Side-chain chemistry of a minibinder against a protein adenylyltransferase

A phenylalanine on a surface helix marked one edge of the site on the target, a protein adenylyltransferase from Halanaerobium. All structures and binding effects described here were computed rather than measured, and may be mistaken.

Target sequence: MGQDLYYFAGKLREEDIIKGNTHFAKYQYIETSAIKLFEELKEENYLIGTSFNQFSEKASYYMAELNIIHPFREGNGRTIREFIKILALKNGYQIKWNSINQKTLFKASVESVLNLDPLIKCIKGAIKS

Starting binder, 63 residues: QYEELLRRAGNGDLFDVAFAIKMALTGFMTMKEVARYLRSRGFIVSDDITLDELIEAFRELLQ

The predicted pose of the binder on its target:
Amino acid sequence: MGQDLYYFAGKLREEDIIKGNTHFAKYQYIETSAIKLFEELKEENYLIGTSFNQFSEKASYYMAELNIIHPFREGNGRTIREFIKILALKNGYQIKWNSINQKTLFKASVESVLNLDPLIKCIKGAIKS
Amino acid sequence: QYEELLRRAGNGDLFDVAFAIKMALTGFMTMKEVARYLRSRGFIVSDDITLDELIEAFRELLQ
Repeated sequence: MGQDLYYFAGKLREEDIIKGNTHFAKYQYIETSAIKLFEELKEENYLIGTSFNQFSEKASYYMAELNIIHPFREGNGRTIREFIKILALKNGYQIKWNSINQKTLFKASVESVLNLDPLIKCIKGAIKS
Repeated sequence: QYEELLRRAGNGDLFDVAFAIKMALTGFMTMKEVARYLRSRGFIVSDDITLDELIEAFRELLQ
């Protein structure tokens, strides 16, 4: 495992090399996943024509995936929230992120790797607020 | 117990744990790679942590 993983990032000292190889694998996943994710959204026509429940579930999926891959690590929450707000506007919804407890939104965002339901509730609440 | 994992997990650092779980679930990383990744992010994690143990610690962080 160590030597195979090591060759993805090139060879460094054991601790730095393993950390570097792991970081390289993370960036490979992030790049590939981000491209695929935006292609999926485009293929779904930016969710146009979905019902409130369908929009809430699908937008939560895209938000969860963006949160996990961390493509905008610094300021990521604000950037991702703005992206989802724009997506909602294209679908006729106004998201009021300031109506959601930020700690609740953070927990839902992190939990989404295992369970999307808390984030769906946050998005539905932010629209209906 | 994974108290040091909990201690090191700030708001942004919890996404590192979520990412590690995702890598394990998708099979992109083995659990040994996951452990090494988390240690590179400053977490104290044994080399033999299982995915179930990591998920349990993660859920405690969310409580």

That phenylalanine, F106, formed a hydrophobic strip with target V110, V113 and L114, covered by the binder's first and third helices. The first helix also reached target K26, Y29, E65 and I68. Each trial modified the best design so far, called the parent, and substitutions always refer to the binder.

Trial 1. In simulations of the complex, F19V+F28M bound about as favorably as the parent. Binder F19, in the first helix, had rested on target K26, Y29 and I68, and loop residue F28 on target A25 and Y29. The variant could not be placed reliably, so the tolerance of losing both rings went unexplained. The parent was kept.

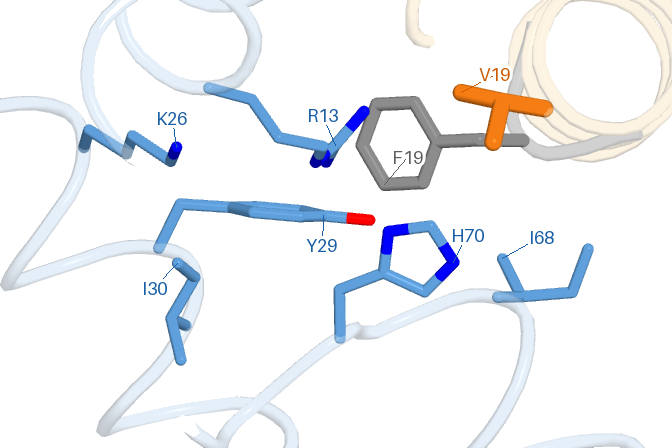
F19V near target K26, Y29 and I68, with the old side chain gray, the new one orange and target residues blue. Only one of the repeated predictions is pictured each time, with dashes for its possible hydrogen bonds; a bond that most other predictions lack is treated as absent in the text.

Trial 2. With F15W+F19M, binding was expected to stay level with the parent. Binder F15, also in the first helix, had contacted target N67, H70, F106, S109 and V110. Tryptophan added bulk there and methionine added flexibility at 19, but their placement was uncertain. Neither was retained.

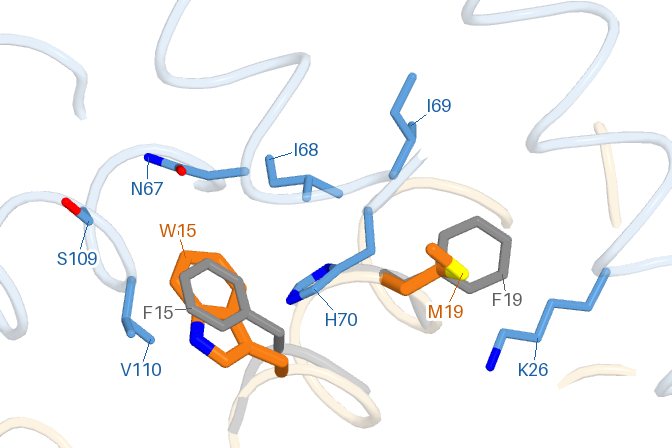
F15W+F19M near target K26, N67, I68 and V110.

Trial 3. Introduced into this binder, K22R+F58M+R59K was a predicted improvement. In the first helix, R22 preserved the salt bridge to target E65 and the packing on I68, but lost V113. In the third, M58 covered target V110, V113 and L114 as phenylalanine had, while K59 only grazed L114, where arginine had packed. Binder L62 gained packing against target K107. These small shifts singled out no cause, and all three substitutions entered the new parent.

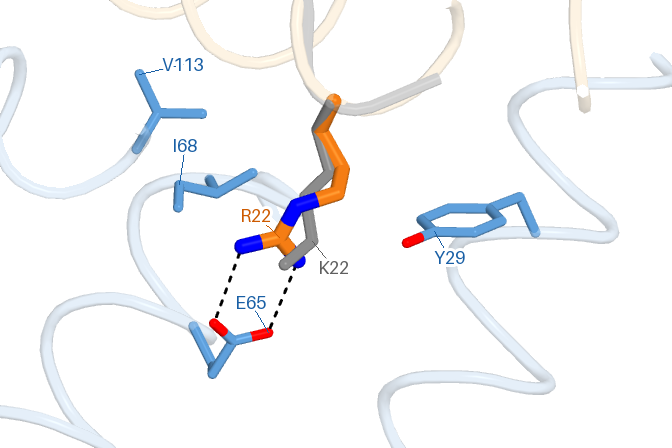
K22R beside target E65, I68 and V113.

Trial 4. R22K+R41N tended to leave modelled binding alone. Lysine kept the bridge to target E65 and regained V113. In the second helix, N41 removed a positive charge near target K26 and brushed H23, while binder D16 gained a salt bridge to that lysine. The apparently better electrostatics brought no net gain, and the parent stood. Either basic residue probably served at 22.

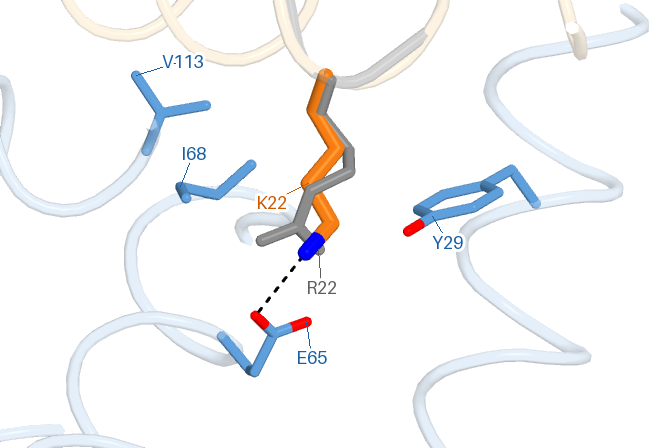
R22K beside target E65, I68 and V113.

Trial 5. The simulated F19V+E33N variant bound about as well as the parent, which was kept. Valine held target I68 but gave up K26 and Y29, and binder I21 lost target V113. In the second helix, N33 dropped a faint contact with target T22. This suggested that the ring at 19 contributed little overall.

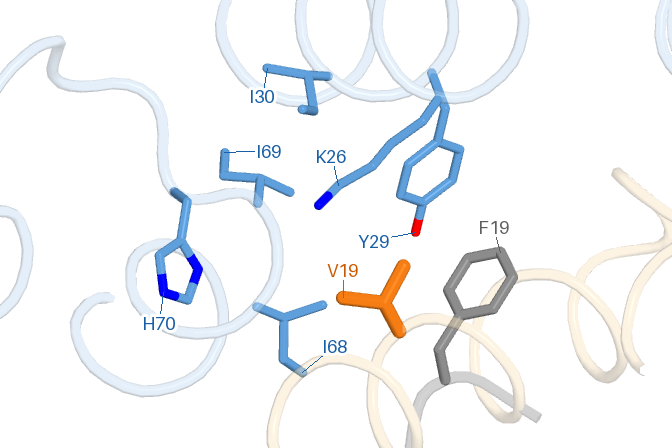
F19V among target K26, Y29, I68 and I69.

Trial 6. After R7K+A9N, binding was expected to remain much the same. Neither position, in the binder's early strand and loop, had a lasting target contact before or after, which plausibly explained the result. The parent was unchanged.

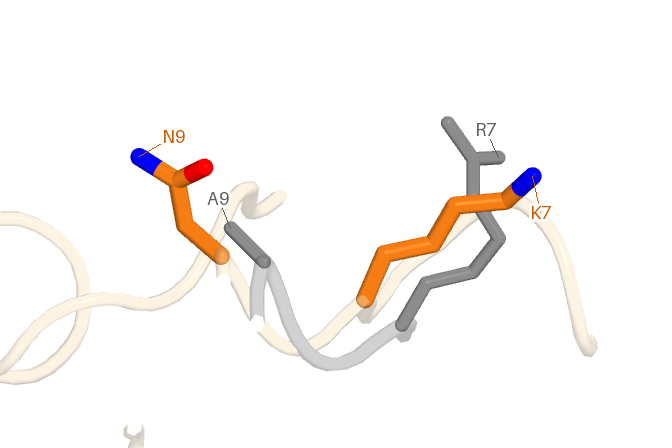
R7K+A9N, with no target residue close enough to draw.

Trial 7. F15Y+M23F was a predicted setback for binding and was discarded. Binder F15 had lain against target N67, F106, S109 and V110, and M23 against target Y29. No dependable pose emerged, but an added hydroxyl or a stiffer, bulkier side chain may have fitted poorly along the first helix.

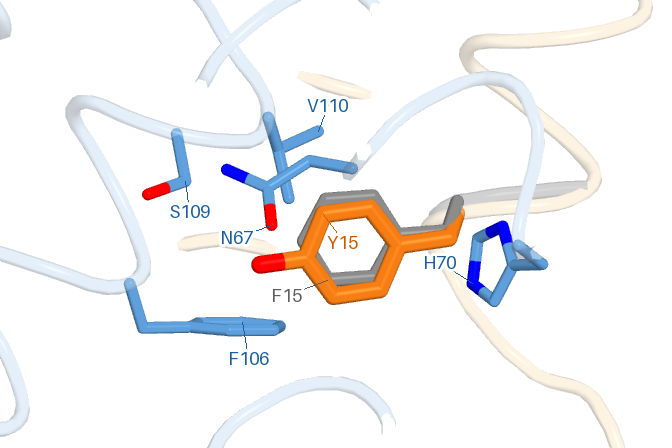
F15Y near target N67, F106, S109 and V110.

Trial 8. L14R+F19Y+L62Y worsened computed binding greatly and was rejected. Binder L14 had covered target F106 and V110, and F19 had met target K26, Y29 and I68. Binder L62 had packed against target K107, V110 and E111, with a backbone hydrogen bond to K107. The new geometry was unresolved. A charge on the hydrophobic strip was one likely cost, though either tyrosine could have contributed.

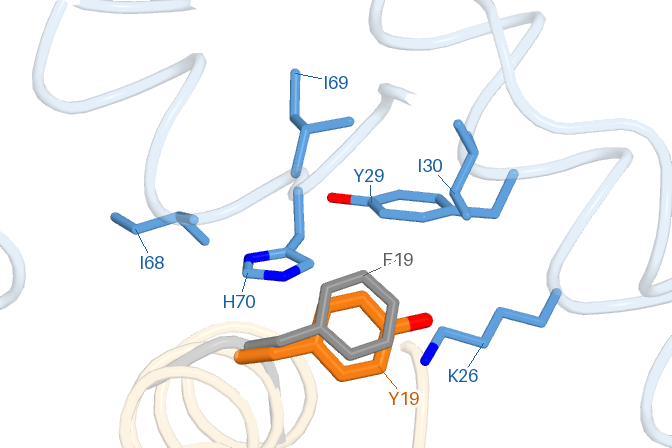
F19Y near target K26, Y29 and I68.

Trial 9. In simulations, F15L+F19Q bound far more favorably and became the parent. L15 kept target F106, S109 and V110 while releasing N67. Q19 left target Y29, still packed on I68, and formed hydrogen bonds to K26 and the backbone of I68 and I69. An amide can satisfy backbone groups that a phenyl ring merely covers, so glutamine may have suited this polar spot, perhaps with the smaller leucine letting the helix settle. Neither substitution was tested alone.

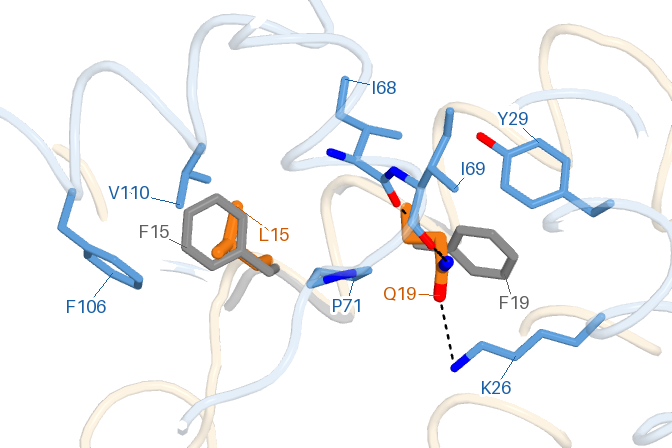
F15L+F19Q with target K26, I68, I69, F106 and V110.

Trial 10. With D13Q+D16E, binding was expected to decrease, so the parent stayed. Binder loop position 13 lost a glancing contact with target F106, and first-helix position 16 had no stable partner with either acid. The contacts did not explain the decline.

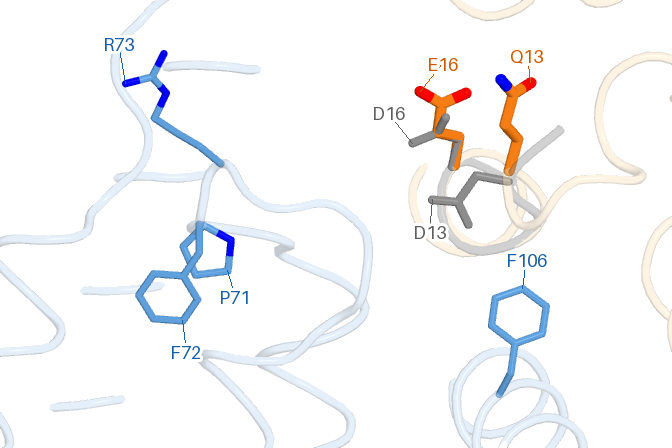
D13Q+D16E near target P71, F72, R73 and F106.

Trial 11. Introduced together, A18L+E33L amounted to a large predicted setback and were dropped. Binder A18 had sat against target V110 and V113, whereas E33 only skimmed target T22. Although the variant's pose was uncertain, leucine plausibly overfilled the space where alanine let the first helix approach closely.

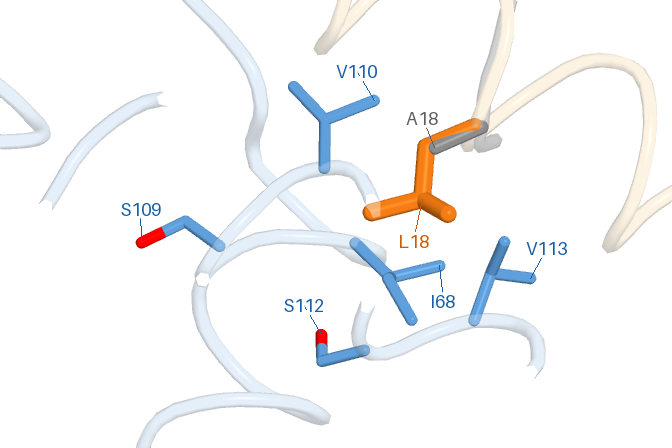
A18L overlaid on the parent's pose, near target I68, V110 and V113.

Trial 12. R22F+M29A sharply weakened modelled binding and was not kept. Binder R22 had paired with target E65 and touched I68, and loop residue M29 had leaned on target K26. No reliable structure resulted, but phenylalanine cannot form a salt bridge and alanine lacks methionine's reach, so either loss could have mattered.

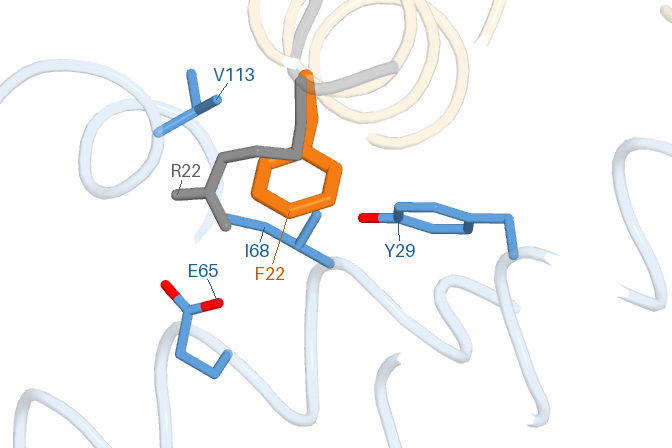
R22F overlaid on the parent's pose, near target Y29, E65 and I68.

Trial 13. The L15A+F28H+E33Q variant bound far less favorably in simulations and was set aside. Binder L15 had engaged target F106, S109 and V110, F28 had covered target A25, Q28 and Y29, and E33 had grazed target T22. Lost hydrophobic packing at 15 or 28 was a reasonable guess, with no trustworthy pose to confirm it.

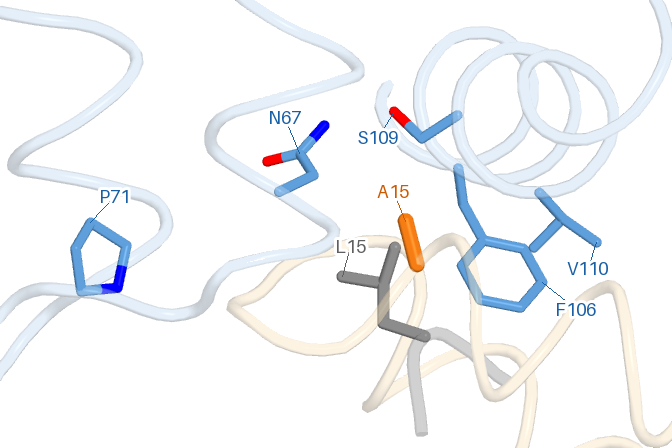
L15A near target F106, S109 and V110.

Trial 14. With L5S+L15A+Q19F, binding was expected to fall steeply, and the parent remained. Binder loop position 5 had no steady contact either way. A15 scarcely reached target H70, F106 and V110, while F19 lay against target K26, Y29, I69 and H70 without glutamine's hydrogen bonds. The ring apparently could not make up for the lost packing and polar bonds.

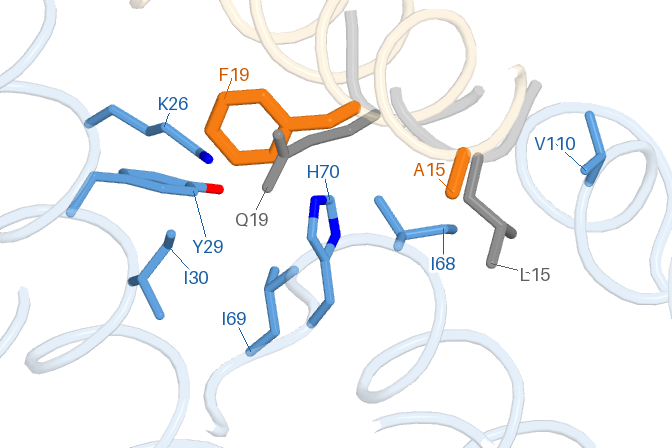
L15A+Q19F with target K26, Y29, I69, H70 and V110.

Trial 15. I21M+R22S was a major setback for predicted binding and was discarded. Binder I21 had touched target V113, and R22 had held target E65 and I68. The new contacts could not be established, but serine is short and uncharged. As in trial 12, losing the salt bridge was a suspected cause that was not isolated.

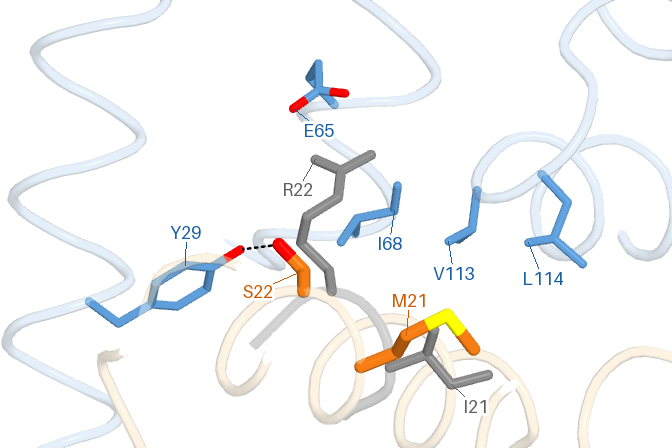
I21M+R22S near target E65, I68 and V113.

Trial 16. A18G+Q19M greatly reduced computed binding and was rejected. Glycine removed the methyl group facing target V110 and V113 and may have loosened the helix. Methionine could not reproduce the amide's hydrogen bonds to target K26, I68 and I69. Both explanations remained inferences, since the pose was doubtful.

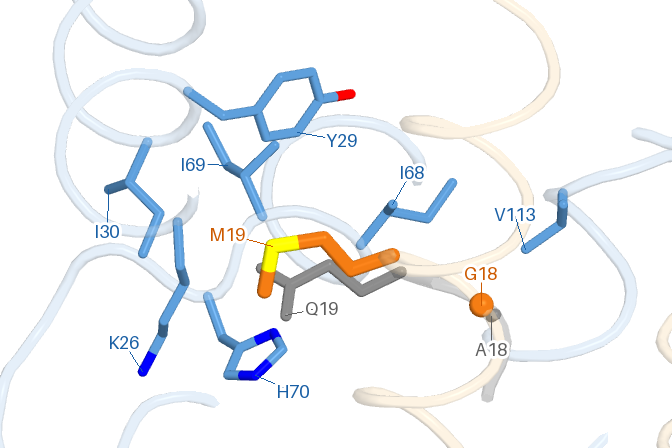
A18G+Q19M near target K26, I68, I69 and V113.

Trial 17. In simulations, L14Y+D16E bound far less favorably than the parent, which was retained. Y14 met target F106 and V110 as leucine had, E16 brushed target H70, and binder I55 lost target L114. The larger ring may have shifted the binder along the strip, although D16E had also featured in the decline of trial 10.

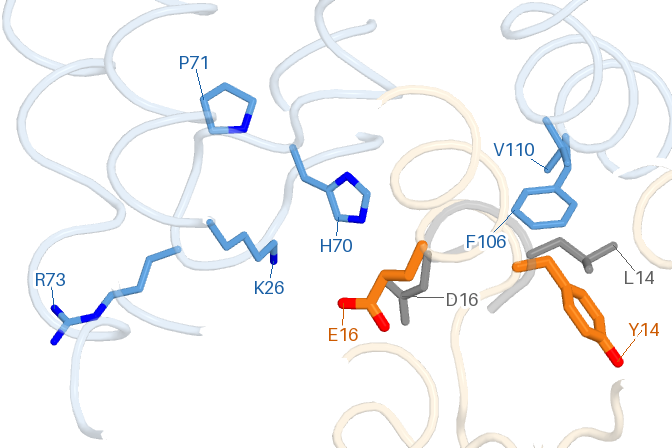
L14Y+D16E near target H70, R73, F106 and V110.

Trial 18. With D13S+L62Q, binding was expected to increase, and both substitutions were carried forward. S13 grazed target F106 as aspartate had. Q62 kept target K107 and V110 but released E111, and binder M58 lost target L114. A polar side chain may have suited the strip's charged edge, but the contacts did not account for the gain.

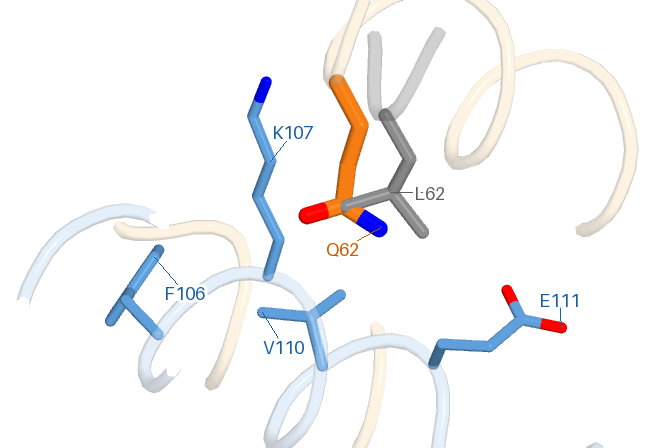
L62Q beside target K107, V110 and E111.

The best design came from trial 18 and carried D13S+F15L+F19Q+K22R+F58M+R59K+L62Q. It was predicted to bind far better than the start, with a confidently modelled interface.

Final sequence: QYEELLRRAGNGSLLDVAQAIRMALTGFMTMKEVARYLRSRGFIVSDDITLDELIEAMKELQQ

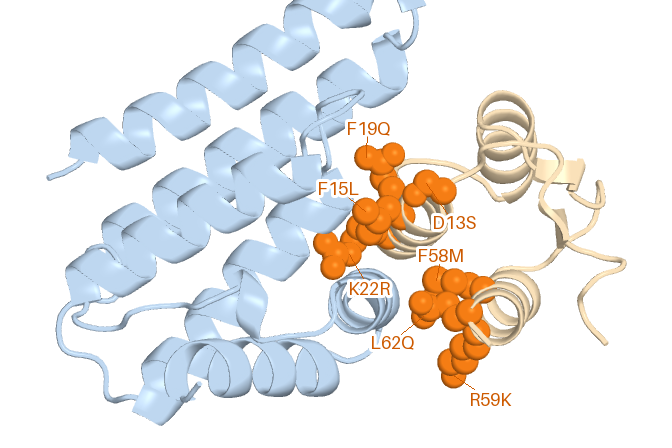
The final complex, with the target pale blue, the binder pale orange and side chains differing from the start as orange spheres.

Along the target's hydrophobic strip, the predictions favored nonaromatic, nonpolar binder side chains: L14 and L15 on target V110, with L15 also reaching F106, a small A18 on target V110 and V113, and I21 on V113. Binder I55 and M58 extended this cover, and polar Q62 bordered it. Binder M23 and F28 rested on target Y29, and Y37 on target K26.

Among polar contacts, the predictions favored glutamine at binder position 19, bonded to the backbone of target I68 and I69, and a positive charge at 22 facing target E65. Binder D16 added a hydrogen bond to target H70. The changes to avoid, each seen only in combination, were arginine or tyrosine at 14, alanine or tyrosine at 15, glutamate at 16, leucine or glycine at 18, replacing the amide at 19, and removing the charge at 22.